Target, a copper amine oxidase N-terminal domain-containing protein from Anaerosphaera: MKKKLFSLLLLFTLLLGISQPTNAQEPIKIWLNGEYLKTDVEPYIENNRTLVPVRVISENFGYEVLWDENSQKITIQDAEVHLELTIGITIAKGKSIDNKTLLLNLDEPAQIKNNRTFVPIRFIAEQFGVNVDWDGENRTVVIGDGYTKPTK

Starting minibinder, 67 residues: MTTMERLLEFPEFRELYEEYEALEAAGPTDSAAGVRMGKLRRELKRMYFEFKAARAQAGLVDEDDEQ

Structure prediction before any mutation:
Amino acid sequence: MKKKLFSLLLLFTLLLGISQPTNAQEPIKIWLNGEYLKTDVEPYIENNRTLVPVRVISENFGYEVLWDENSQKITIQDAEVHLELTIGITIAKGKSIDNKTLLLNLDEPAQIKNNRTFVPIRFIAEQFGVNVDWDGENRTVVIGDGYTKPTK
Amino acid sequence: MTTMERLLEFPEFRELYEEYEALEAAGPTDSAAGVRMGKLRRELKRMYFEFKAARAQAGLVDEDDEQ
């Protein structure tokens, strides 16, 4: 009787600790080249990797983005860049400096969430050659230029 | 000679290329290294294709122009 009651109190204490509203934390924002993205495009963290919406970011940098539903493939391209990612696969295809096919490793696979494709932010930094940073105080993923930390 | 081998004879290209290769060989170290690597790749690709296009316009042929 005493042991079972003590175990229930310990479990109840753990549940109370778990129920603290840490899951009500503010959404992660994206700053992209001079503005915040709309709130319906939220990055997330998986396996200690930050995943970001690839289309809106790529198009802001002037890339064409093509989706093929049958192959589950995203193509990101301009005159100089050609990248192919497949949902759920950690190997992407790119082009070397001398235009040969290059296999690229992703820290996390490209994945669909809320009808948008997400990729590791490191892929964006490495493949687009753009600034990426994290403002922990303001919960903001920073991509590109023009970000000044809010003073609040 | 390939286009790349010719281009590596130019110090401006070679210095950037060697920096890029060093960053790639080290692998991901931090986010600043990733950004620098991406900027280098973009610049090196621009130089490569401009050089290749200029040689083609001049009627010059390289070994990597094969099928």

The site combined a loop carrying the target's Ile97 and Asp98 with a helix ending at Glu126 and Gln127, followed by Gly129 and Val130. The binder laid its third helix across both, while its first two helices also reached Ile97. Every structure and binding effect described here was computed, not measured. Each design changed the template, meaning the best binder so far, and was compared with it.

Changing arginine 42 to glutamate and leucine 44 to aspartate seemed to diminish predicted affinity, and left no reliable pose. Both sat in the binder's third helix, Arg42 near the target's Glu80 and Leu44 against its Ile97. An acid beside another acid, or against a hydrophobic side chain, could have been responsible.

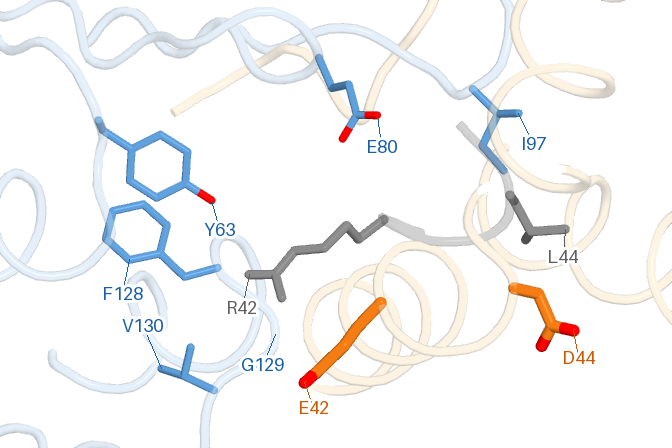
Arginine 42 to glutamate and leucine 44 to aspartate, laid onto the earlier pose near the target's Glu80 and Ile97, with old side chains gray, new ones orange and target residues blue. Throughout, dashed lines are the polar contacts of just the one model drawn; only those that persist from model to model count as bonds in the text.

The arginine 41 to glutamate design was predicted to bind about as well as the template. Arg41 had hydrogen bonded to the target's backbone at Glu126 and Gln127, whereas the glutamate met Ile89, Thr90 and Ile91. The binder had taken a different pose, so the tie said little about the original site.

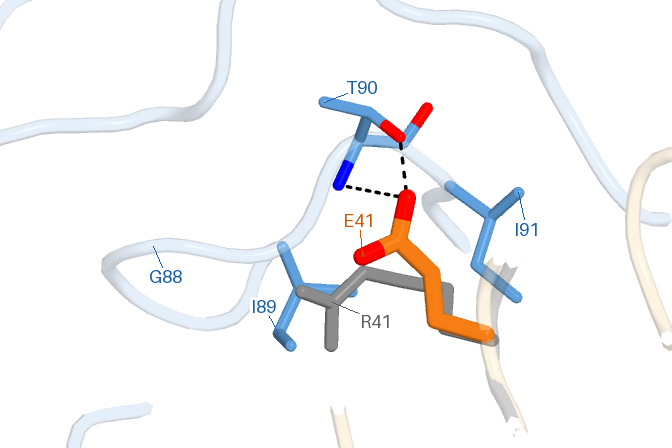
Arginine 41 to glutamate by the target's Ile89, Thr90 and Ile91, with the old binder laid onto the new pose.

With arginine 41 to asparagine and arginine 46 to aspartate, predicted affinity sank below the template's. The pose became uncertain. The shorter asparagine may have missed the target's backbone, or the aspartate may have been repelled by its Glu80, which Arg46 had grazed.

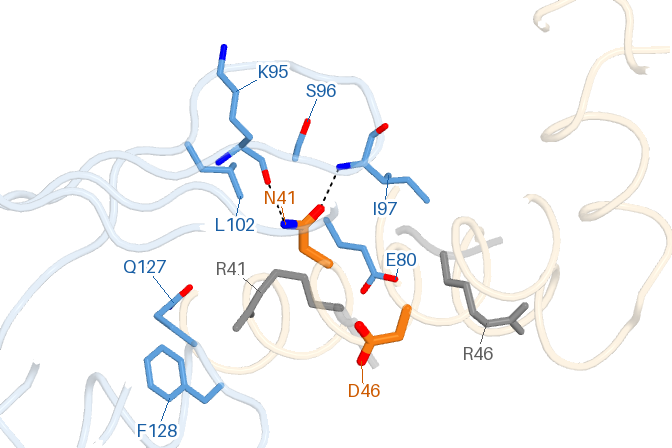
Arginine 41 to asparagine and arginine 46 to aspartate, with the target's Glu80, Ile97 and Gln127.

Glycine 34 to leucine, in the binder's third helix, greatly strengthened modelled binding. Glycine had only brushed the target's Ala125 and Glu126, but leucine rested against Glu126, which the binder's Met37 no longer did. Leucine plausibly filled empty space and steadied the helix, since glycine is a poor helix former. This became the template.

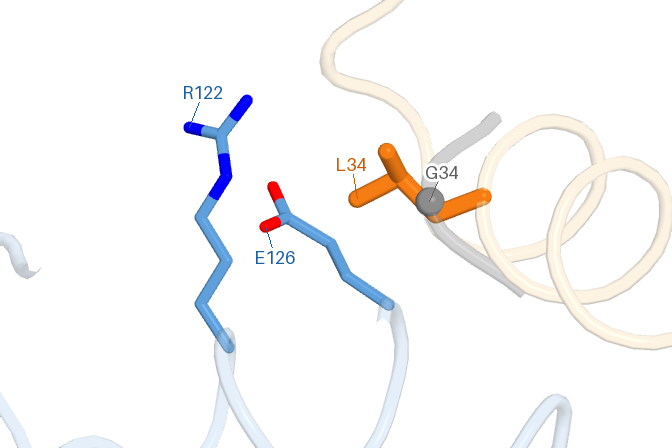
Glycine 34 to leucine beside the target's Arg122 and Glu126.

Applied together, proline 28 to alanine and leucine 44 to proline were predicted to be very detrimental. No dependable pose emerged. The binder's Pro28, in a loop, had scarcely reached the target's Arg122. The change at 44 was the likelier culprit, since proline disrupts helices and displaced the leucine touching Ile97, but the two were not separated.

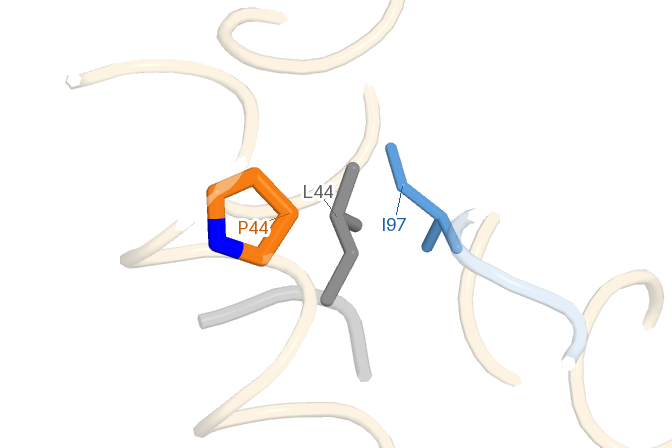
Leucine 44 to proline next to the target's Ile97.

Methionine 4 to valine with lysine 45 to arginine seemed to enhance predicted affinity. In the binder's first helix, valine kept methionine's contact with the target's Asp98 but lost Ile97. Lys45 had hydrogen bonded to the backbone of Lys95, while arginine bonded to the backbone of Glu80 and Ser96 and to Asn99, still lying against Ile97. Its broad guanidinium group suited these scattered acceptors, though this design alone could not assign the credit. Both changes were carried forward.

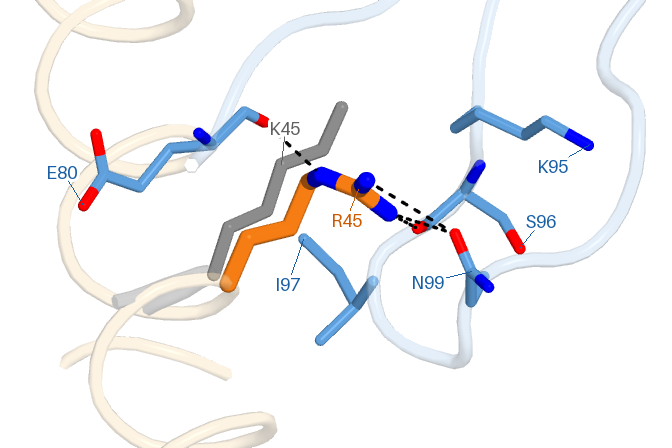
Lysine 45 to arginine among the target's Glu80, Lys95, Ser96, Ile97 and Asn99.

The design with valine 35 to alanine and arginine 41 to serine was expected to bind far less avidly than the template. The binder's Val35 had covered the target's Ala125, Gly129 and Val130, and alanine kept only Val130. Serine lost arginine's bond to the Glu126 backbone and hardly reached Ile97. Either shortening could have loosened the fit.

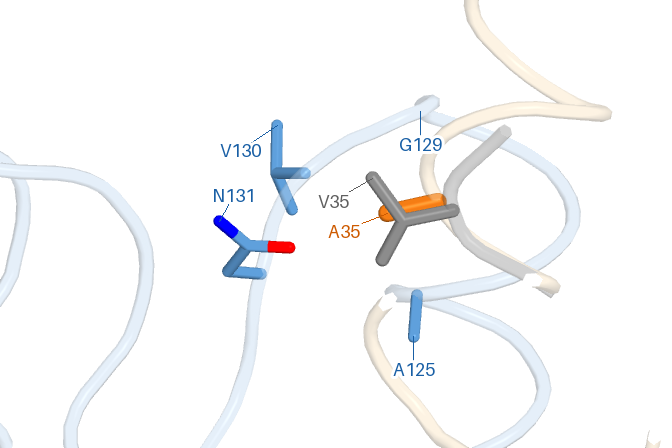
Valine 35 to alanine near the target's Ala125, Gly129 and Val130.

After lysine 39 to histidine, predicted affinity stayed level with the template's. Lysine had leaned on the target's Gly129 and histidine only skimmed it, while the binder's Ser31 gained a hydrogen bond to Asn131. The lysine's contact appeared dispensable.

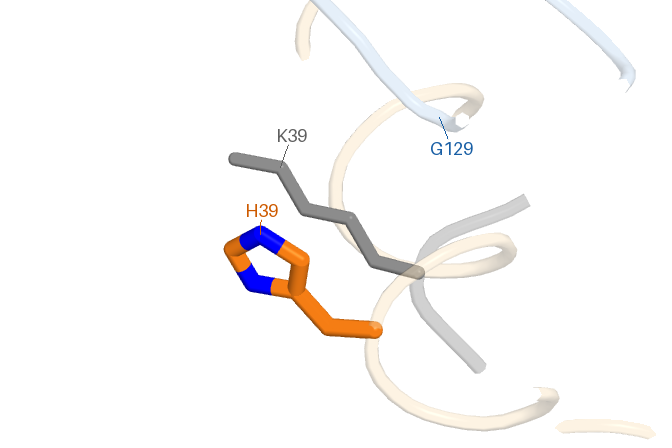
Lysine 39 to histidine beside the target's Gly129.

Glutamate 63 to aspartate, in the binder's tail, left modelled binding as it was. Neither acid made lasting contact with the target.

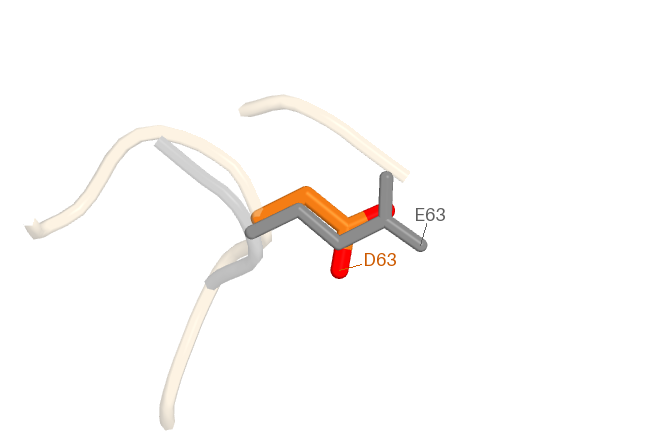
Glutamate 63 to aspartate, with no target residue close enough to draw.

Valine 4 to tyrosine was predicted to be detrimental to binding. The ring reached the target's Ile97 as well as Asp98, but the binder's Arg41 lost its contact with Ile97. The extra bulk may have unsettled the packing around that loop.

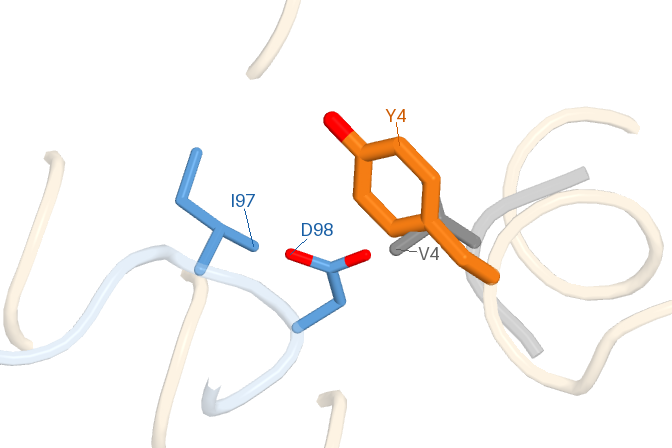
Valine 4 to tyrosine by the target's Ile97 and Asp98.

Glycine 27 to glutamate seemed to leave predicted affinity intact. This binder loop position had no steady contact with the target before or after.

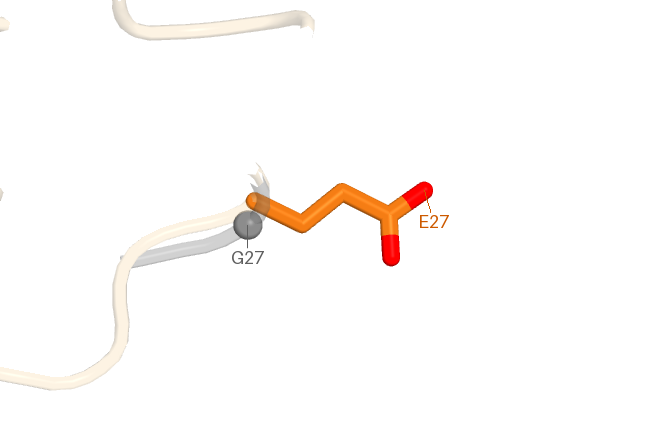
Glycine 27 to glutamate, too far from the target for any of its residues to be drawn.

The arginine 45 to lysine design was predicted to bind far less avidly than the template. Lysine still touched the target's Glu80 and Ile97 and bonded to the backbone of Lys95 and Ser96, but it lost the hydrogen bonds to Asn99 and the Glu80 backbone. The binder's Arg42 also lost its salt bridge to Glu80. With charge unchanged, this reversal pointed to arginine's shape and hydrogen bonding as the source of the earlier gain.

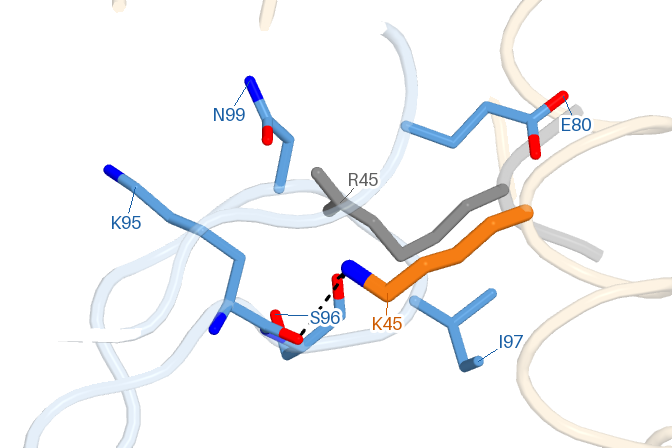
Arginine 45 to lysine amid the target's Glu80, Lys95, Ser96, Ile97 and Asn99.

With phenylalanine 13 to valine, computed affinity fell below the template's. The ring, in the binder's second helix, had only grazed the target's Ile97, and valine made no steady contact. So small a loss hardly explained the result, and the ring may have supported the binder's own fold.

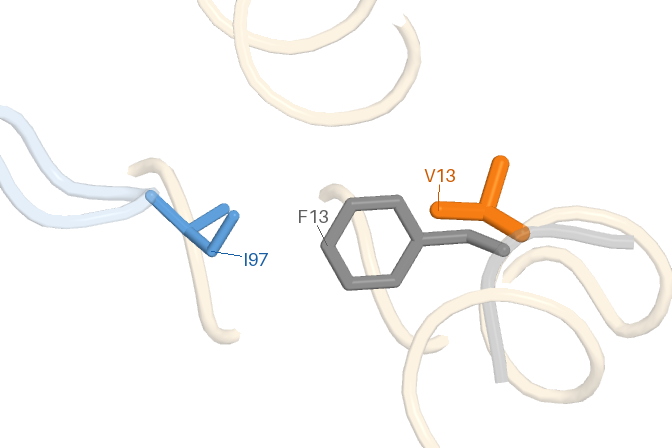
Phenylalanine 13 to valine near the target's Ile97.

Valine 35 to isoleucine, in the third helix, left predicted binding essentially unchanged. Both branched side chains covered the target's Ala125, Gly129 and Val130, although the binder's Arg41 lost its contacts with Ile97 and Glu126. The extra carbon apparently fitted without adding anything.

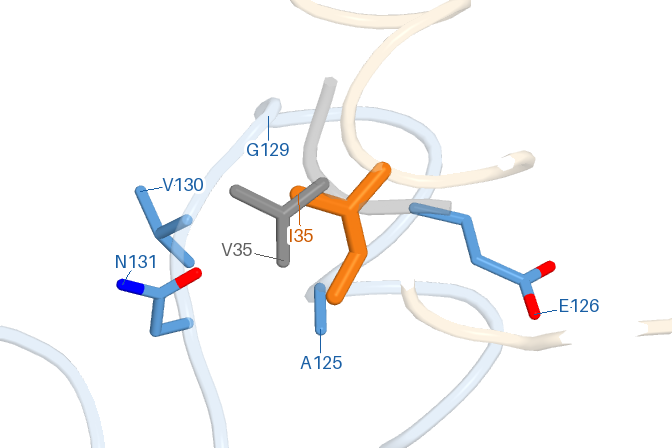
Valine 35 to isoleucine against the target's Ala125, Gly129 and Val130.

Together, leucine 44 to asparagine and arginine 45 to lysine were predicted to be highly detrimental. The binder no longer had a trustworthy pose. Lysine had already been costly alone, so the effect of facing the target's Ile97 with a polar asparagine could not be singled out.

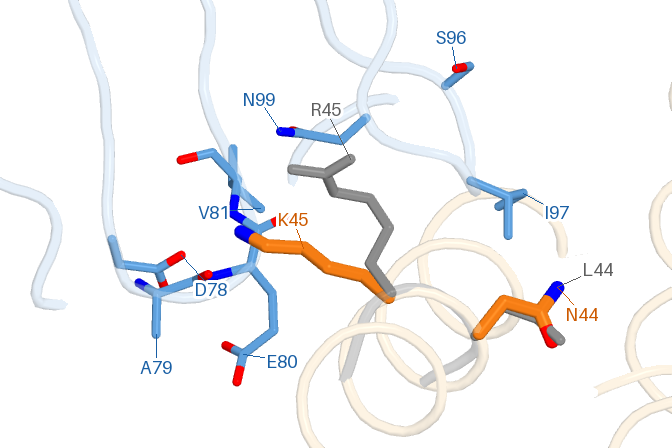
Leucine 44 to asparagine and arginine 45 to lysine, laid onto the earlier pose near the target's Glu80, Ile97 and Asn99.

Glycine 38 to asparagine seemed to enhance modelled affinity. This third-helix glycine had made only glancing contact with the target's Glu126 and Gly129. Asparagine hydrogen bonded to the Glu126 backbone and nestled against Glu126 and Gln127. The binder's Ser31 and Val35 also gained contacts with Glu126, while Val4 let go of Asp98. A helix end exposes backbone carbonyls, which probably suited the short amide. This became the template.

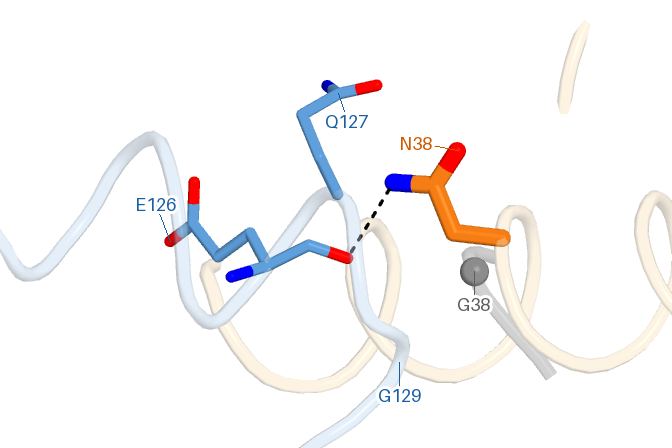
Glycine 38 to asparagine beside the target's Glu126, Gln127 and Gly129.

The leucine 44 to arginine design was expected to bind far less avidly than the template. Its pose could not be settled. A long, charged side chain was presumably a poor partner for the target's Ile97, where leucine had rested.

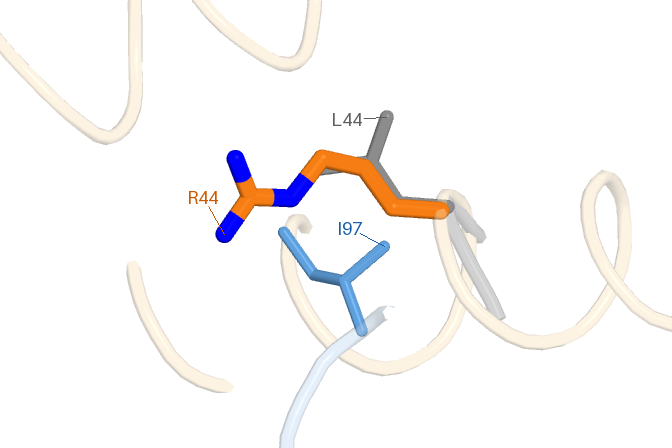
Leucine 44 to arginine, laid onto the earlier pose by the target's Ile97.

With leucine 44 to phenylalanine, predicted affinity sank far below the template's. The ring still touched the target's Ile97, but the binder's Tyr20 lost that contact, and its Ser31 and Val35 lost Glu126. Hydrophobicity alone was apparently not enough, and leucine's size and shape seemed to matter too.

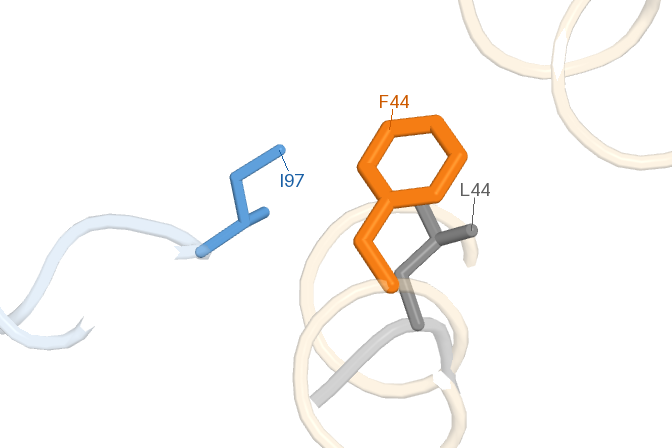
Leucine 44 to phenylalanine against the target's Ile97.

Serine 31 to histidine, early in the third helix, left computed binding about the same. Histidine kept serine's hydrogen bond to the target's Glu126, added one to the Val132 backbone and lay against Arg122 and Asn131. The contacts did not explain why this brought no gain.

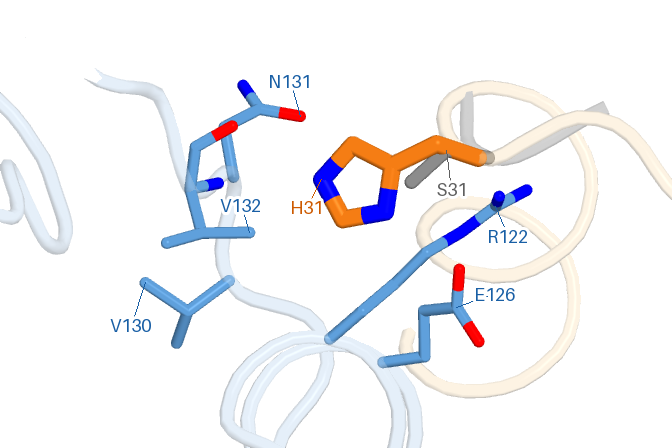
Serine 31 to histidine among the target's Arg122, Glu126, Asn131 and Val132.

The best design carried methionine 4 to valine, glycine 34 to leucine, glycine 38 to asparagine and lysine 45 to arginine. It had a confidently modelled interface and was predicted to bind far better than the starting binder.

Its sequence: MTTVERLLEFPEFRELYEEYEALEAAGPTDSAALVRMNKLRRELRRMYFEFKAARAQAGLVDEDDEQ

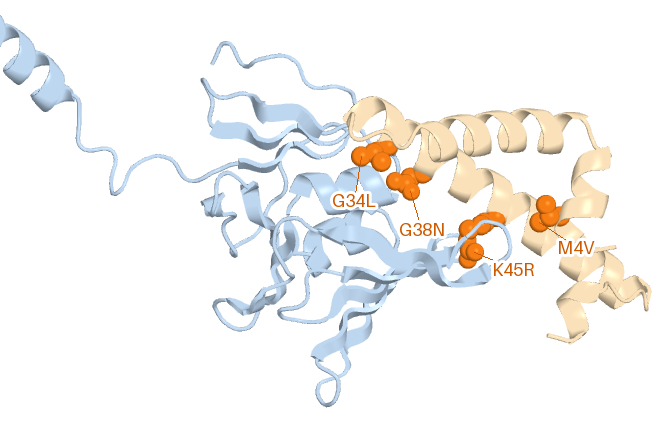
The whole final complex, with the target pale blue, the binder pale orange and the side chains that differ from the start as orange spheres.

The predictions favored a binder whose third helix gripped both parts of the site. At the target's Ile97, they favored leucine at binder position 44, with Tyr17 and Tyr20 alongside, and arginine at 45 to bond with Asn99 and the nearby backbone. At Glu126, they favored leucine at 34 and asparagine at 38 over glycines, with valine or isoleucine at 35 covering Gly129 and Val130. The binder's Arg41 bonded to Gln127 and its Arg42 formed salt bridges with Asp78 and Glu80, although the value of each was less clearly isolated. Positions 27, 31, 39 and 63 tolerated the changes tried.

The changes the predictions disfavored were arginine or phenylalanine at 44, lysine at 45, tyrosine at 4 and valine at 13. Acids facing the target's Glu80, and shortened side chains at 35 and 41, also looked risky, though that evidence came only from paired changes.